Side-chain changes in a nanobody against a Caldivirga maquilingensis protein

The target is the sugar fermentation stimulation protein homolog from Caldivirga maquilingensis, or possibly one domain of it. The site takes in the C-terminal end of this chain and nearby parts of its loops, strands and a helix.

Target sequence: MLGFTINKPDVEGVFIKRINRFLGIGLINGVESLVHIHDPGRLKELLKPGIKFYAYHKDSGKTRFYLTAVDLGNELVLINSAIHNNVAAWLIENGLILKGYEVLRREPRFSGGRFDLMLKSPKGGYTMVEVKGVTLEEDGVAKFPDAPTLRGARHMIKLAKAIEEGYEAYVIFLVLRSNALLFTPNVSLDPRFSNALKYAIEHGVKVLAYKLALTRDWVLLPMGRVNVIL

Starting nanobody (VHH): EVQVVESGGGLVQPGGSLRLSCAASGFTFSSSSYALGWYRQAPGNQHERVAIILSDGSTHYPDSVKGRFTISRDNAKNTGYLQMNSLKSEDTAVYYCATYKRYGGVLSPTYWGQGTQVTVSS

A model of the two together, with the target as the first chain:
Amino acid sequence: MLGFTINKPDVEGVFIKRINRFLGIGLINGVESLVHIHDPGRLKELLKPGIKFYAYHKDSGKTRFYLTAVDLGNELVLINSAIHNNVAAWLIENGLILKGYEVLRREPRFSGGRFDLMLKSPKGGYTMVEVKGVTLEEDGVAKFPDAPTLRGARHMIKLAKAIEEGYEAYVIFLVLRSNALLFTPNVSLDPRFSNALKYAIEHGVKVLAYKLALTRDWVLLPMGRVNVIL
Amino acid sequence: EVQVVESGGGLVQPGGSLRLSCAASGFTFSSSSYALGWYRQAPGNQHERVAIILSDGSTHYPDSVKGRFTISRDNAKNTGYLQMNSLKSEDTAVYYCATYKRYGGVLSPTYWGQGTQVTVSS
């Protein structure tokens, strides 16, 4: 079965509460423990008291737990933004999206900053890519962002600038909710990001939304493209 | 040119029903991979999408109308519909039909009707 395998989590626990954007408390083997969270989203529908979660255990002189997934019963949801670029690159390398494109490098420099990926198109040009993970889903609609993101809005403007400089440009939304039927920008939460995305599209930036489902064998299964609706 | 025209709005009591129509000209639903959607706007509010039907026939509704509203289309009549049941005062708005065009990998609402008023009041 073609899929992106992630490392199996070391521990499981029950979520108690979120302290801040990067930290929560979970019950692991009967002990209340700090859990590091690698996703900037609010995650209100996912990180509820009592929810089962999975984490990596890392002991570098100090015990640390890194949340990687939550278990909603009917699906596992990946909560680890650190691997989004690798998942997107894997999709491209396996011809599941952007068939014929080659991943040339990660984190290419551009105009004082970086994009997530640089590709070579089959026609010989270069393509700049931003990758966004999407975990917010409301009644079959995946939405980005899950928290206001000035950085995300600036990334859309920078992609438009790449078009002006002769690059192709894509934003790729990785839809990490198996029940999502479509994707749309979260206008009510972040009108600035939504406007920046529209601006980028008007300037030639292309948009892809691609769904993946996390299995109980810790494999992200490609589930196909999802319609992006404004 | 492409045009869409809404009809079927009116005044209805809470709990009542209305059926809105969206007559299209300048293209045909059967010859296109366009999507069809219904939006509404109450005074002082932004547009809210209340239904969409995609080219493969799949539909989506927000929670506010799910189970009460049904979008459909009749390719022979080149007409889309919104059946609205169990109407509430909060459904009062101008309802717009929109057709979508694919651009840059995105379905954008491109051609809008002028709107039809729906008022739910006792």
């Amino acid at each position: 079965m073609l899929g992106f395998t992630i490392n199996k989590p070391d521990v499981e626990g029950v979520f108690i509460k979120r302290i801040n954007r990067f930290l929560g408390i979970g019950l692991i083997n009967g002990v209340e423990s700090l859990v590091h969270i690698h996703d900037p989203g609010r995650l209100k529908e996912l990180l509820k008291p009592g929810i089962k979660f999975y984490a990596y255990h890392k002991d570098s002189g100090k015990t640390r737990f890194y949340l990687t997934a939550v278990d909603l019963g009917n699906e596992l949801v990946l909560i680890n933004s650190a691997i989004h670029n690798n998942v997107a690159a894997w999709l491209i390398e396996n011809g599941l999206i952007l068939k014929g494109y080659e991943v040339l490098r990660r984190e290419p420099r551009f105009s004082g900053g970086r994009f997530d990926l640089m590709l070579k198109s089959p026609k010989g040009g270069y393509t700049m890519v931003e990758v966004k993970g999407v975990t917010l889903e409301e009644d079959g609609v995946a939405k980005f962002p899950d928290a206001p993101t000035l950085r995300g809005a600036r990334h859309m403007i920078k992609l438009a600038k790449a078009i002006e400089e002769g690059y192709e440009a894509y934003v790729i939304f990785l839809v990490l909710r198996s029940n999502a039927l479509l994707f749309t920008p979260n206008v009510s939460l972040d009108p600035r990001f939504s406007n920046a995305l529209k601006y980028a599209i008007e300037h030639g930036v292309k948009v892809l939304a691609y769904k993946l489902a996390l299995t109980r064998d810790w494999v992200l299964l490609p589930m196909g493209r999802v319609n992006v609706i404004l | 040119e492409v045009q869409v025209v809404e009809s079927g709005g009116g005044l209805v009591q809470p709990g009542g029903s209305l059926r809105l129509s969206c007559a299209a000209s300048g293209f045909t639903f059967s010859s296109s991979s366009y999507a069809l959607g219904w939006y509404r706007q109450a005074p002082g509010n932004q547009h809210e999408r209340v239904a969409i039907i995609l080219s493969d026939g799949s539909t989506h509704y927000p929670d506010s109308v799910k189970g009460r509203f049904t979008i459909s289309r009749d390719n022979a009549k080149n007409t889309g519909y919104l059946q609205m049941n169990s109407l509430k005062s909060e459904d009062t708005a101008v309802y717009y039909c929109a057709t979508y065009k694919r651009y840059g990998g995105v379905l954008s609402p491109t051609y809008w009707g002028q709107g039809t008023q729906v008022t739910v009041s006792s």

Numbering runs sequentially along each chain, not by an antibody scheme. All structures and binding effects are computed, not measured, and may be mistaken.

At the start, the binder's CDR3 lies along the target's last residues, with binder Leu107 making backbone hydrogen bonds to target Val228 and Leu230. Binder Ile52 and Tyr100 rest against target Ile229, while His60 of CDR2 meets a patch around target Asp139.

Predicted affinity for the p.Pro109Met variant goes down relative to the starting design. Pro109, in CDR3, sits against target Leu230. With methionine, the binder cannot be placed reliably, so its contacts are unknown. Proline's ring may hold the loop in a shape that a long, flexible side chain does not support. Proline stays.

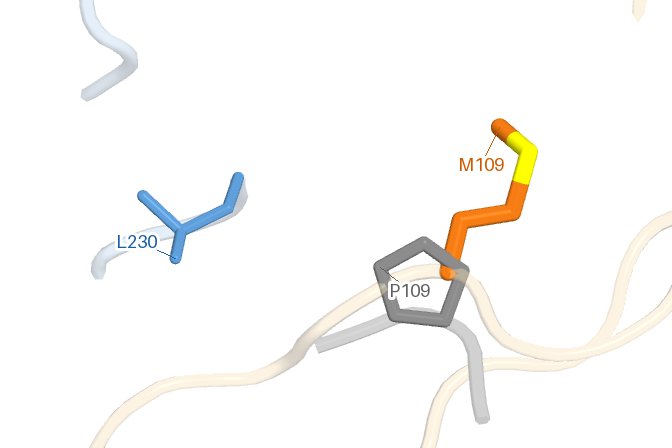
Close-up of p.Pro109Met with target Leu230, showing the old side chain in gray, the new one in orange and the target in blue. Dashes in these pictures mark polar contacts in a single prediction; the discussion ignores those that don't recur across predictions.

Flagging p.Tyr100Arg: binding is predicted to be far looser than for the best design so far. The ring of Tyr100, in CDR3, covers target Ile229, and the arginine variant has no dependable bound arrangement. A flexible, charged side chain is probably a poor partner for the greasy isoleucine. The change is dropped.

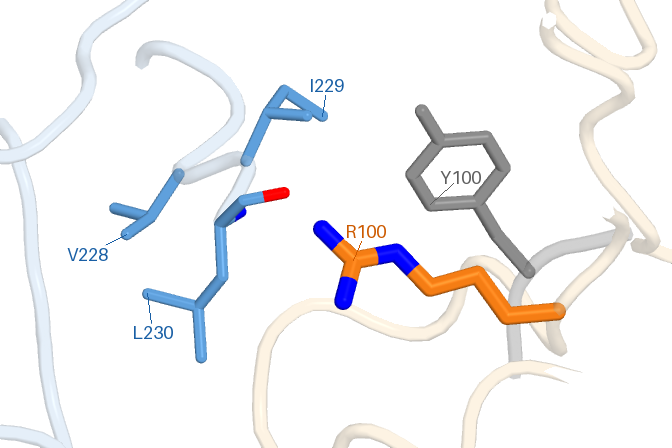
The p.Tyr100Arg variant laid onto the earlier design's pose, with target Val228, Ile229 and Leu230.

Entry note: the p.Tyr100Phe variant is expected to bind about as tightly as the best design so far. Phenylalanine lies against target Ile229 just as tyrosine does, suggesting that the ring does the work and the hydroxyl adds little. Tyr100 is retained.

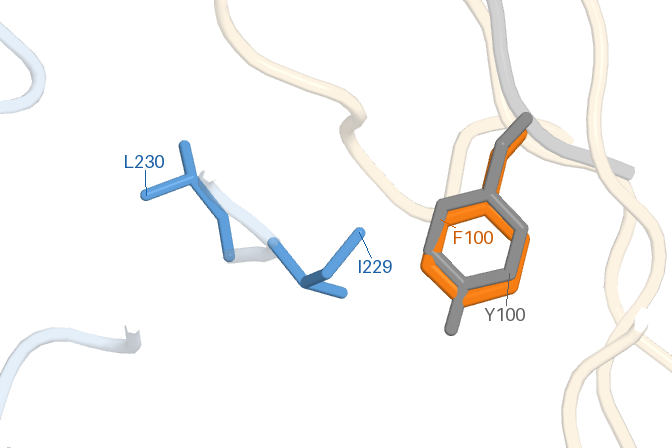
Close-up of p.Tyr100Phe with target Ile229 and Leu230.

As modelled, p.Val106Ile disfavors complex formation. Val106, in CDR3, nestles among target Ile201, Val207, Val228 and Leu230. Isoleucine is also hydrophobic and branched, but one carbon larger, so space may be tight. The variant's placement is too uncertain to confirm this. Valine stays.

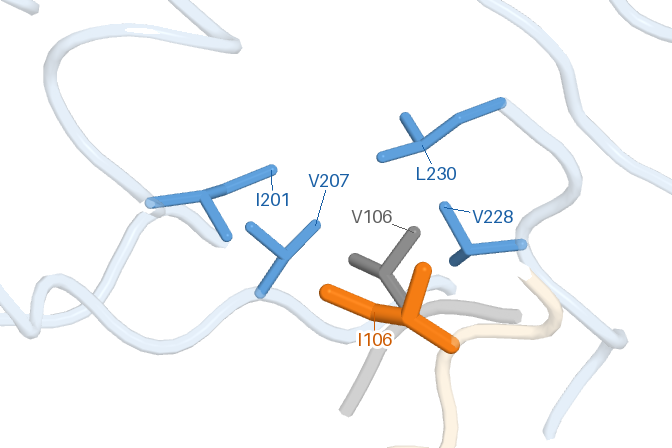
Close-up of p.Val106Ile with target Ile201, Val207, Val228 and Leu230.

The p.Leu107Phe substitution is neutral with respect to predicted affinity. This CDR3 position keeps its backbone hydrogen bonds to target Val228 and Leu230 and its contact with Ile229, and the ring also reaches target Asn227. Meanwhile binder Gly104 loses its backbone hydrogen bond with target Val207. Gain and loss may cancel, and the starting design stands.

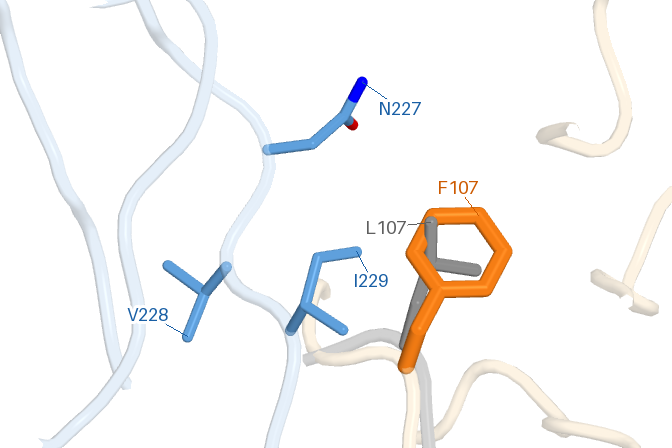
Close-up of p.Leu107Phe with target Asn227, Val228 and Ile229.

Predicted affinity for the p.Val106Pro variant goes down sharply. Where valine fits the target's hydrophobic cluster, proline yields no trustworthy model of the complex. It probably fills the space poorly, and it may bend the backbone beside the hydrogen bonds made by binder Leu107. The change is discarded.

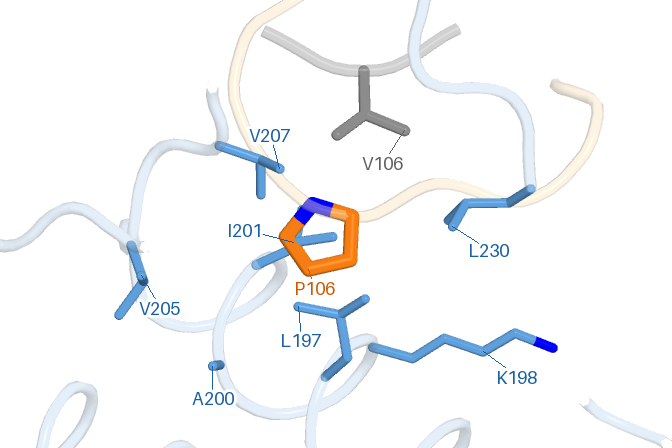
The p.Val106Pro variant laid onto the earlier design's pose, with target residues including Ile201, Val205, Val207 and Leu230.

Flagging p.Leu107Tyr: predicted to bind more tightly than the best design so far. Tyrosine preserves leucine's backbone bonds and its contact with target Ile229, and adds target Asn227. The surroundings also shift. Binder Leu54 now touches target Asn227, binder Gly105 gains a backbone hydrogen bond with target Val228, and the backbone of binder Gly104 trades target Val207 for Arg225. Binder Val106 loses touch with target Ile201 and Val207. Since phenylalanine reaches the same residues without benefit, the gain may come from this rearrangement, though the hydroxyl has no evident partner. Tyr107 is carried forward.

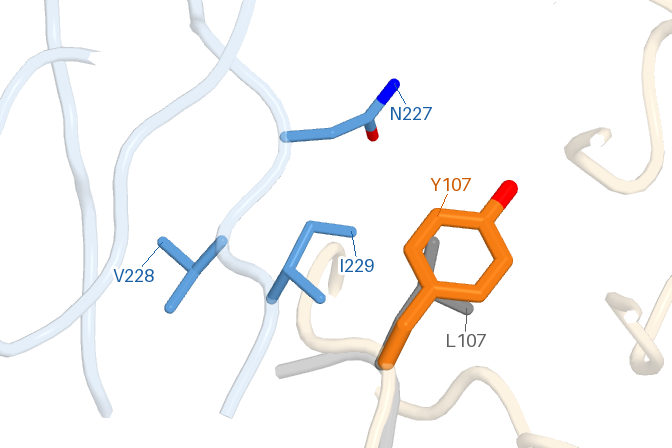
Close-up of p.Leu107Tyr with target Asn227, Val228 and Ile229.

Entry note: the p.Leu54Tyr variant is computed to bind far less tightly than the best design so far, which now carries Tyr107. Leu54, in CDR2, leans on target Asn227. The tyrosine variant finds no convincing position on the target, and this design alone cannot separate the effect of bulk from that of the polar hydroxyl. It is set aside.

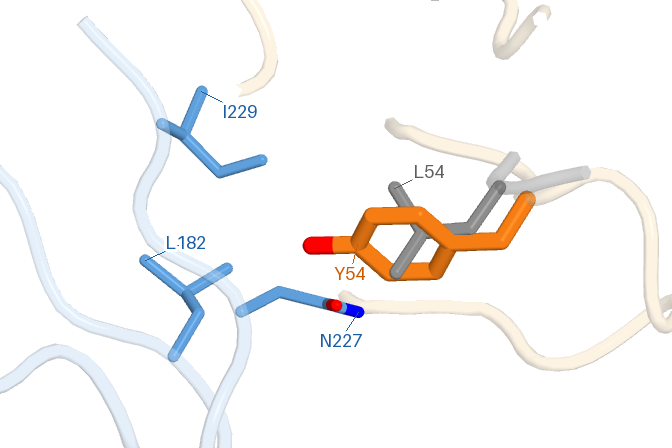
Close-up of p.Leu54Tyr with target Leu182, Asn227 and Ile229.

The p.Leu54Glu change is predicted to strongly disfavor complex formation. Again the complex is too uncertain to show what replaces leucine's contact with target Asn227. Target Leu182 and Ile229 lie nearby, and a carboxylate among them would probably shed water without compensation. Glutamate is not kept.

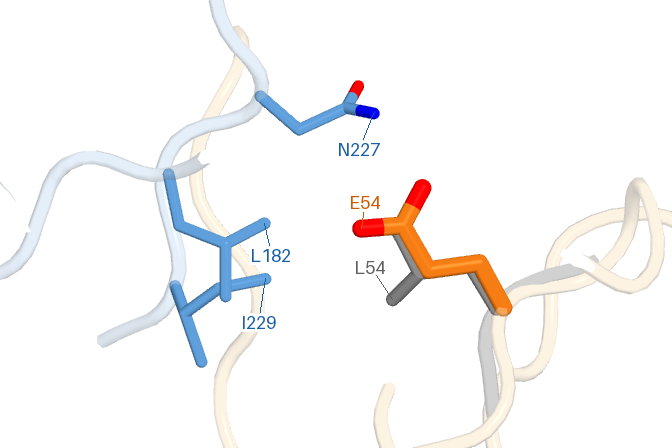
The p.Leu54Glu variant laid onto the earlier design's pose, with target Leu182, Asn227 and Ile229.

The p.Leu54Phe substitution enhances predicted affinity. Leucine touches only target Asn227, whereas phenylalanine extends to Leu182 and Ile229 as well. In CDR3, Gly104 returns from target Arg225 to its backbone bond with Val207, binder Val106 regains target Ile201, and binder Gly105 gives up its bond with target Val228. Binder Arg102 comes near the similarly charged target Arg225. Taken with tyrosine and glutamate, this suggests a spot with room for a ring but little tolerance for a polar tip. Phe54 joins Tyr107 in the best design so far.

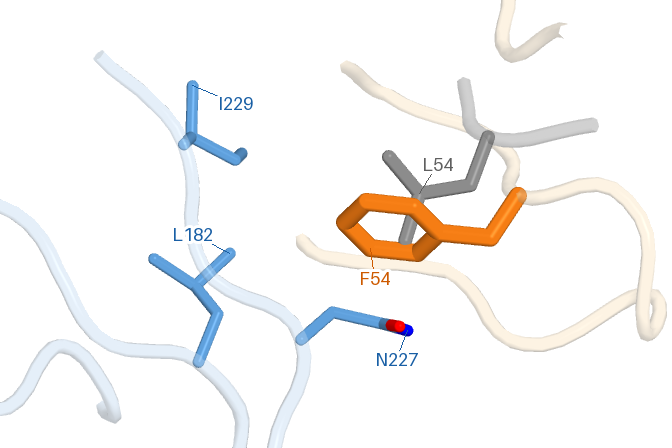
Close-up of p.Leu54Phe with target Leu182, Asn227 and Ile229.

Predicted affinity for the p.Tyr107Phe variant stays about the same. In this background tyrosine rests on target Asn227, while phenylalanine rests on target Ile229. Both keep the backbone bonds to target Val228 and Leu230. The hydroxyl seems dispensable with binder Phe54 present, but removing it gains nothing, so Tyr107 remains.

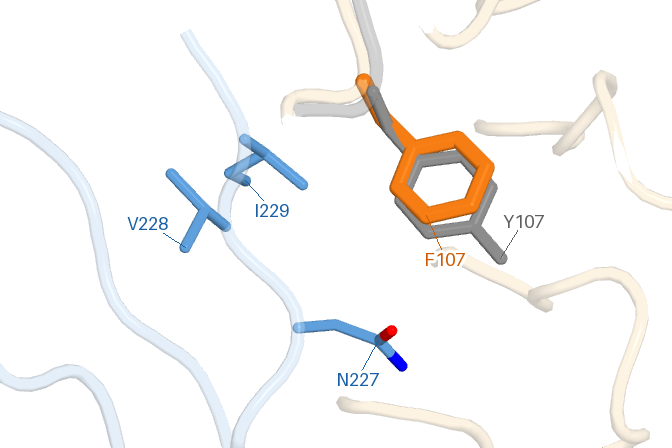
Close-up of p.Tyr107Phe with target Asn227, Val228 and Ile229.

Flagging p.Val106Ile, now alongside Phe54 and Tyr107: expected to bind much more loosely than the best design so far. Isoleucine touches the same target residues as valine, namely Ile201, Val207, Val228 and Leu230, but binder Gly104 loses its backbone bond with target Val207. The extra carbon may wedge the loop away from that strand, which would also fit the earlier isoleucine result. Valine stays.

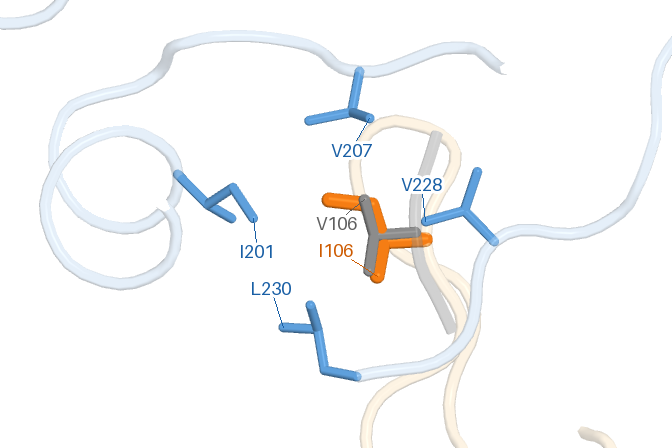
Close-up of p.Val106Ile among target Ile201, Val207, Val228 and Leu230.

Entry note: the p.Tyr61Phe variant is predicted to bind about as tightly as the best design so far. Either ring at this CDR2 position only grazes target Asp139, so the hydroxyl probably contributes little. Binder Arg102 is no longer close to target Arg225, with no apparent benefit. Tyr61 is retained.

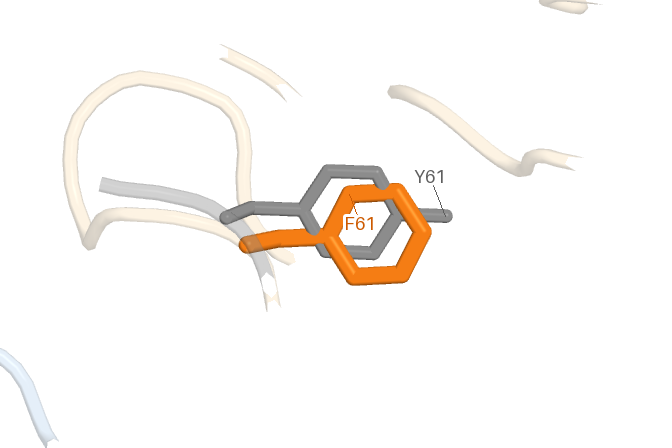
Close-up of p.Tyr61Phe, with no target residue near enough to be drawn.

As modelled, p.Hi60Tyr favors complex formation. His60, in CDR2, hydrogen-bonds to the backbone of target Asp139 and by now contacts target Val141, Leu181 and Leu182. Tyrosine keeps all of these and adds target Gly140, although binder Phe54 slips off target Ile229. The larger ring probably covers this mostly nonpolar patch better while still offering a hydrogen bond. Tyr60 is carried forward.

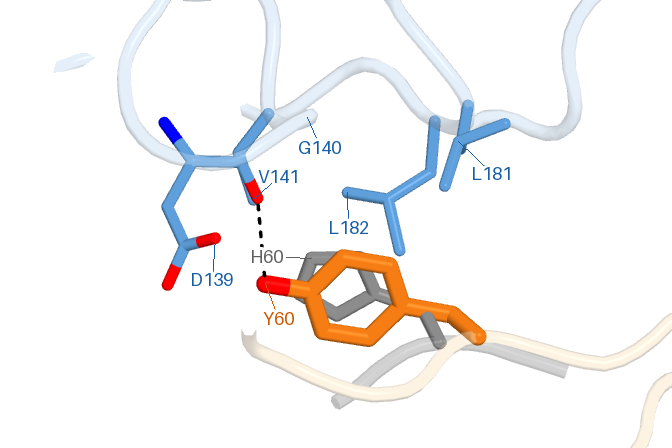
Close-up of p.His60Tyr with target Asp139, Gly140, Val141, Leu181 and Leu182.

The p.Tyr107Phe substitution, repeated with Tyr60 in place, is about neutral for computed affinity. Both rings lie against target Asn227 and Ile229, and the backbone bonds to target Val228 and Leu230 persist. The hydroxyl again appears unnecessary, leaving tyrosine's earlier advantage unexplained by its direct contacts. Tyr107 stays.

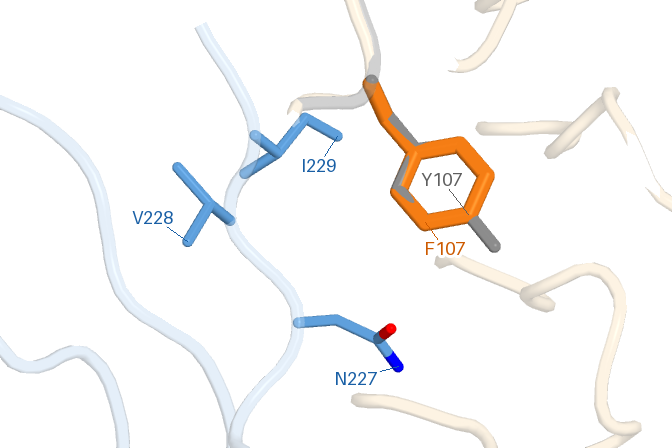
Close-up of p.Tyr107Phe beside target Asn227, Val228 and Ile229.

The best design overall combines p.Leu54Phe, p.His60Tyr and p.Leu107Tyr. It is predicted to bind far better than the starting nanobody, and its interface is modelled with confidence.

Final sequence: EVQVVESGGGLVQPGGSLRLSCAASGFTFSSSSYALGWYRQAPGNQHERVAIIFSDGSTYYPDSVKGRFTISRDNAKNTGYLQMNSLKSEDTAVYYCATYKRYGGVYSPTYWGQGTQVTVSS

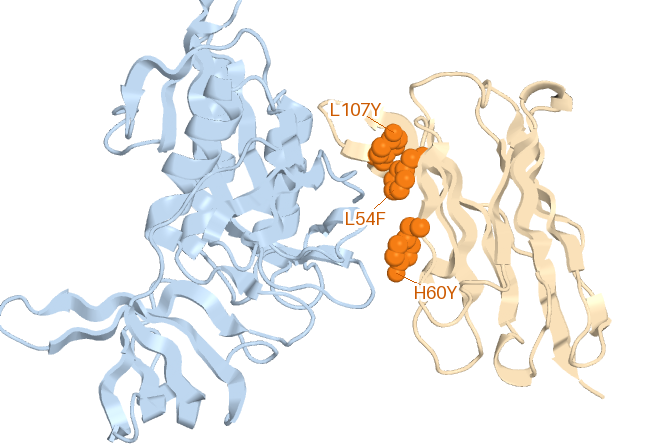
The whole final complex, with the target in pale blue, the binder in pale orange and the side chains that differ from the start as orange spheres.

The predictions favor a binder whose CDR3 backbone pairs with target Val207, Val228 and Leu230, with aromatic rings covering the surface alongside. On the binder, they favor phenylalanine at 54 against target Leu182 and Asn227, and tyrosine at 60 to cover the patch around target Val141 while bonding to the Asp139 backbone. Binder position 107 suits tyrosine over target Asn227 and Ile229, with phenylalanine comparable once Phe54 is present. Either ring serves at binder position 100, on target Ile229, and at the peripheral position 61.

The predictions also favor keeping the binder's compact Val106 in the hydrophobic cluster and its Pro109 against target Leu230. They argue against isoleucine or proline at 106, methionine at 109, arginine at 100, and glutamate or tyrosine at 54.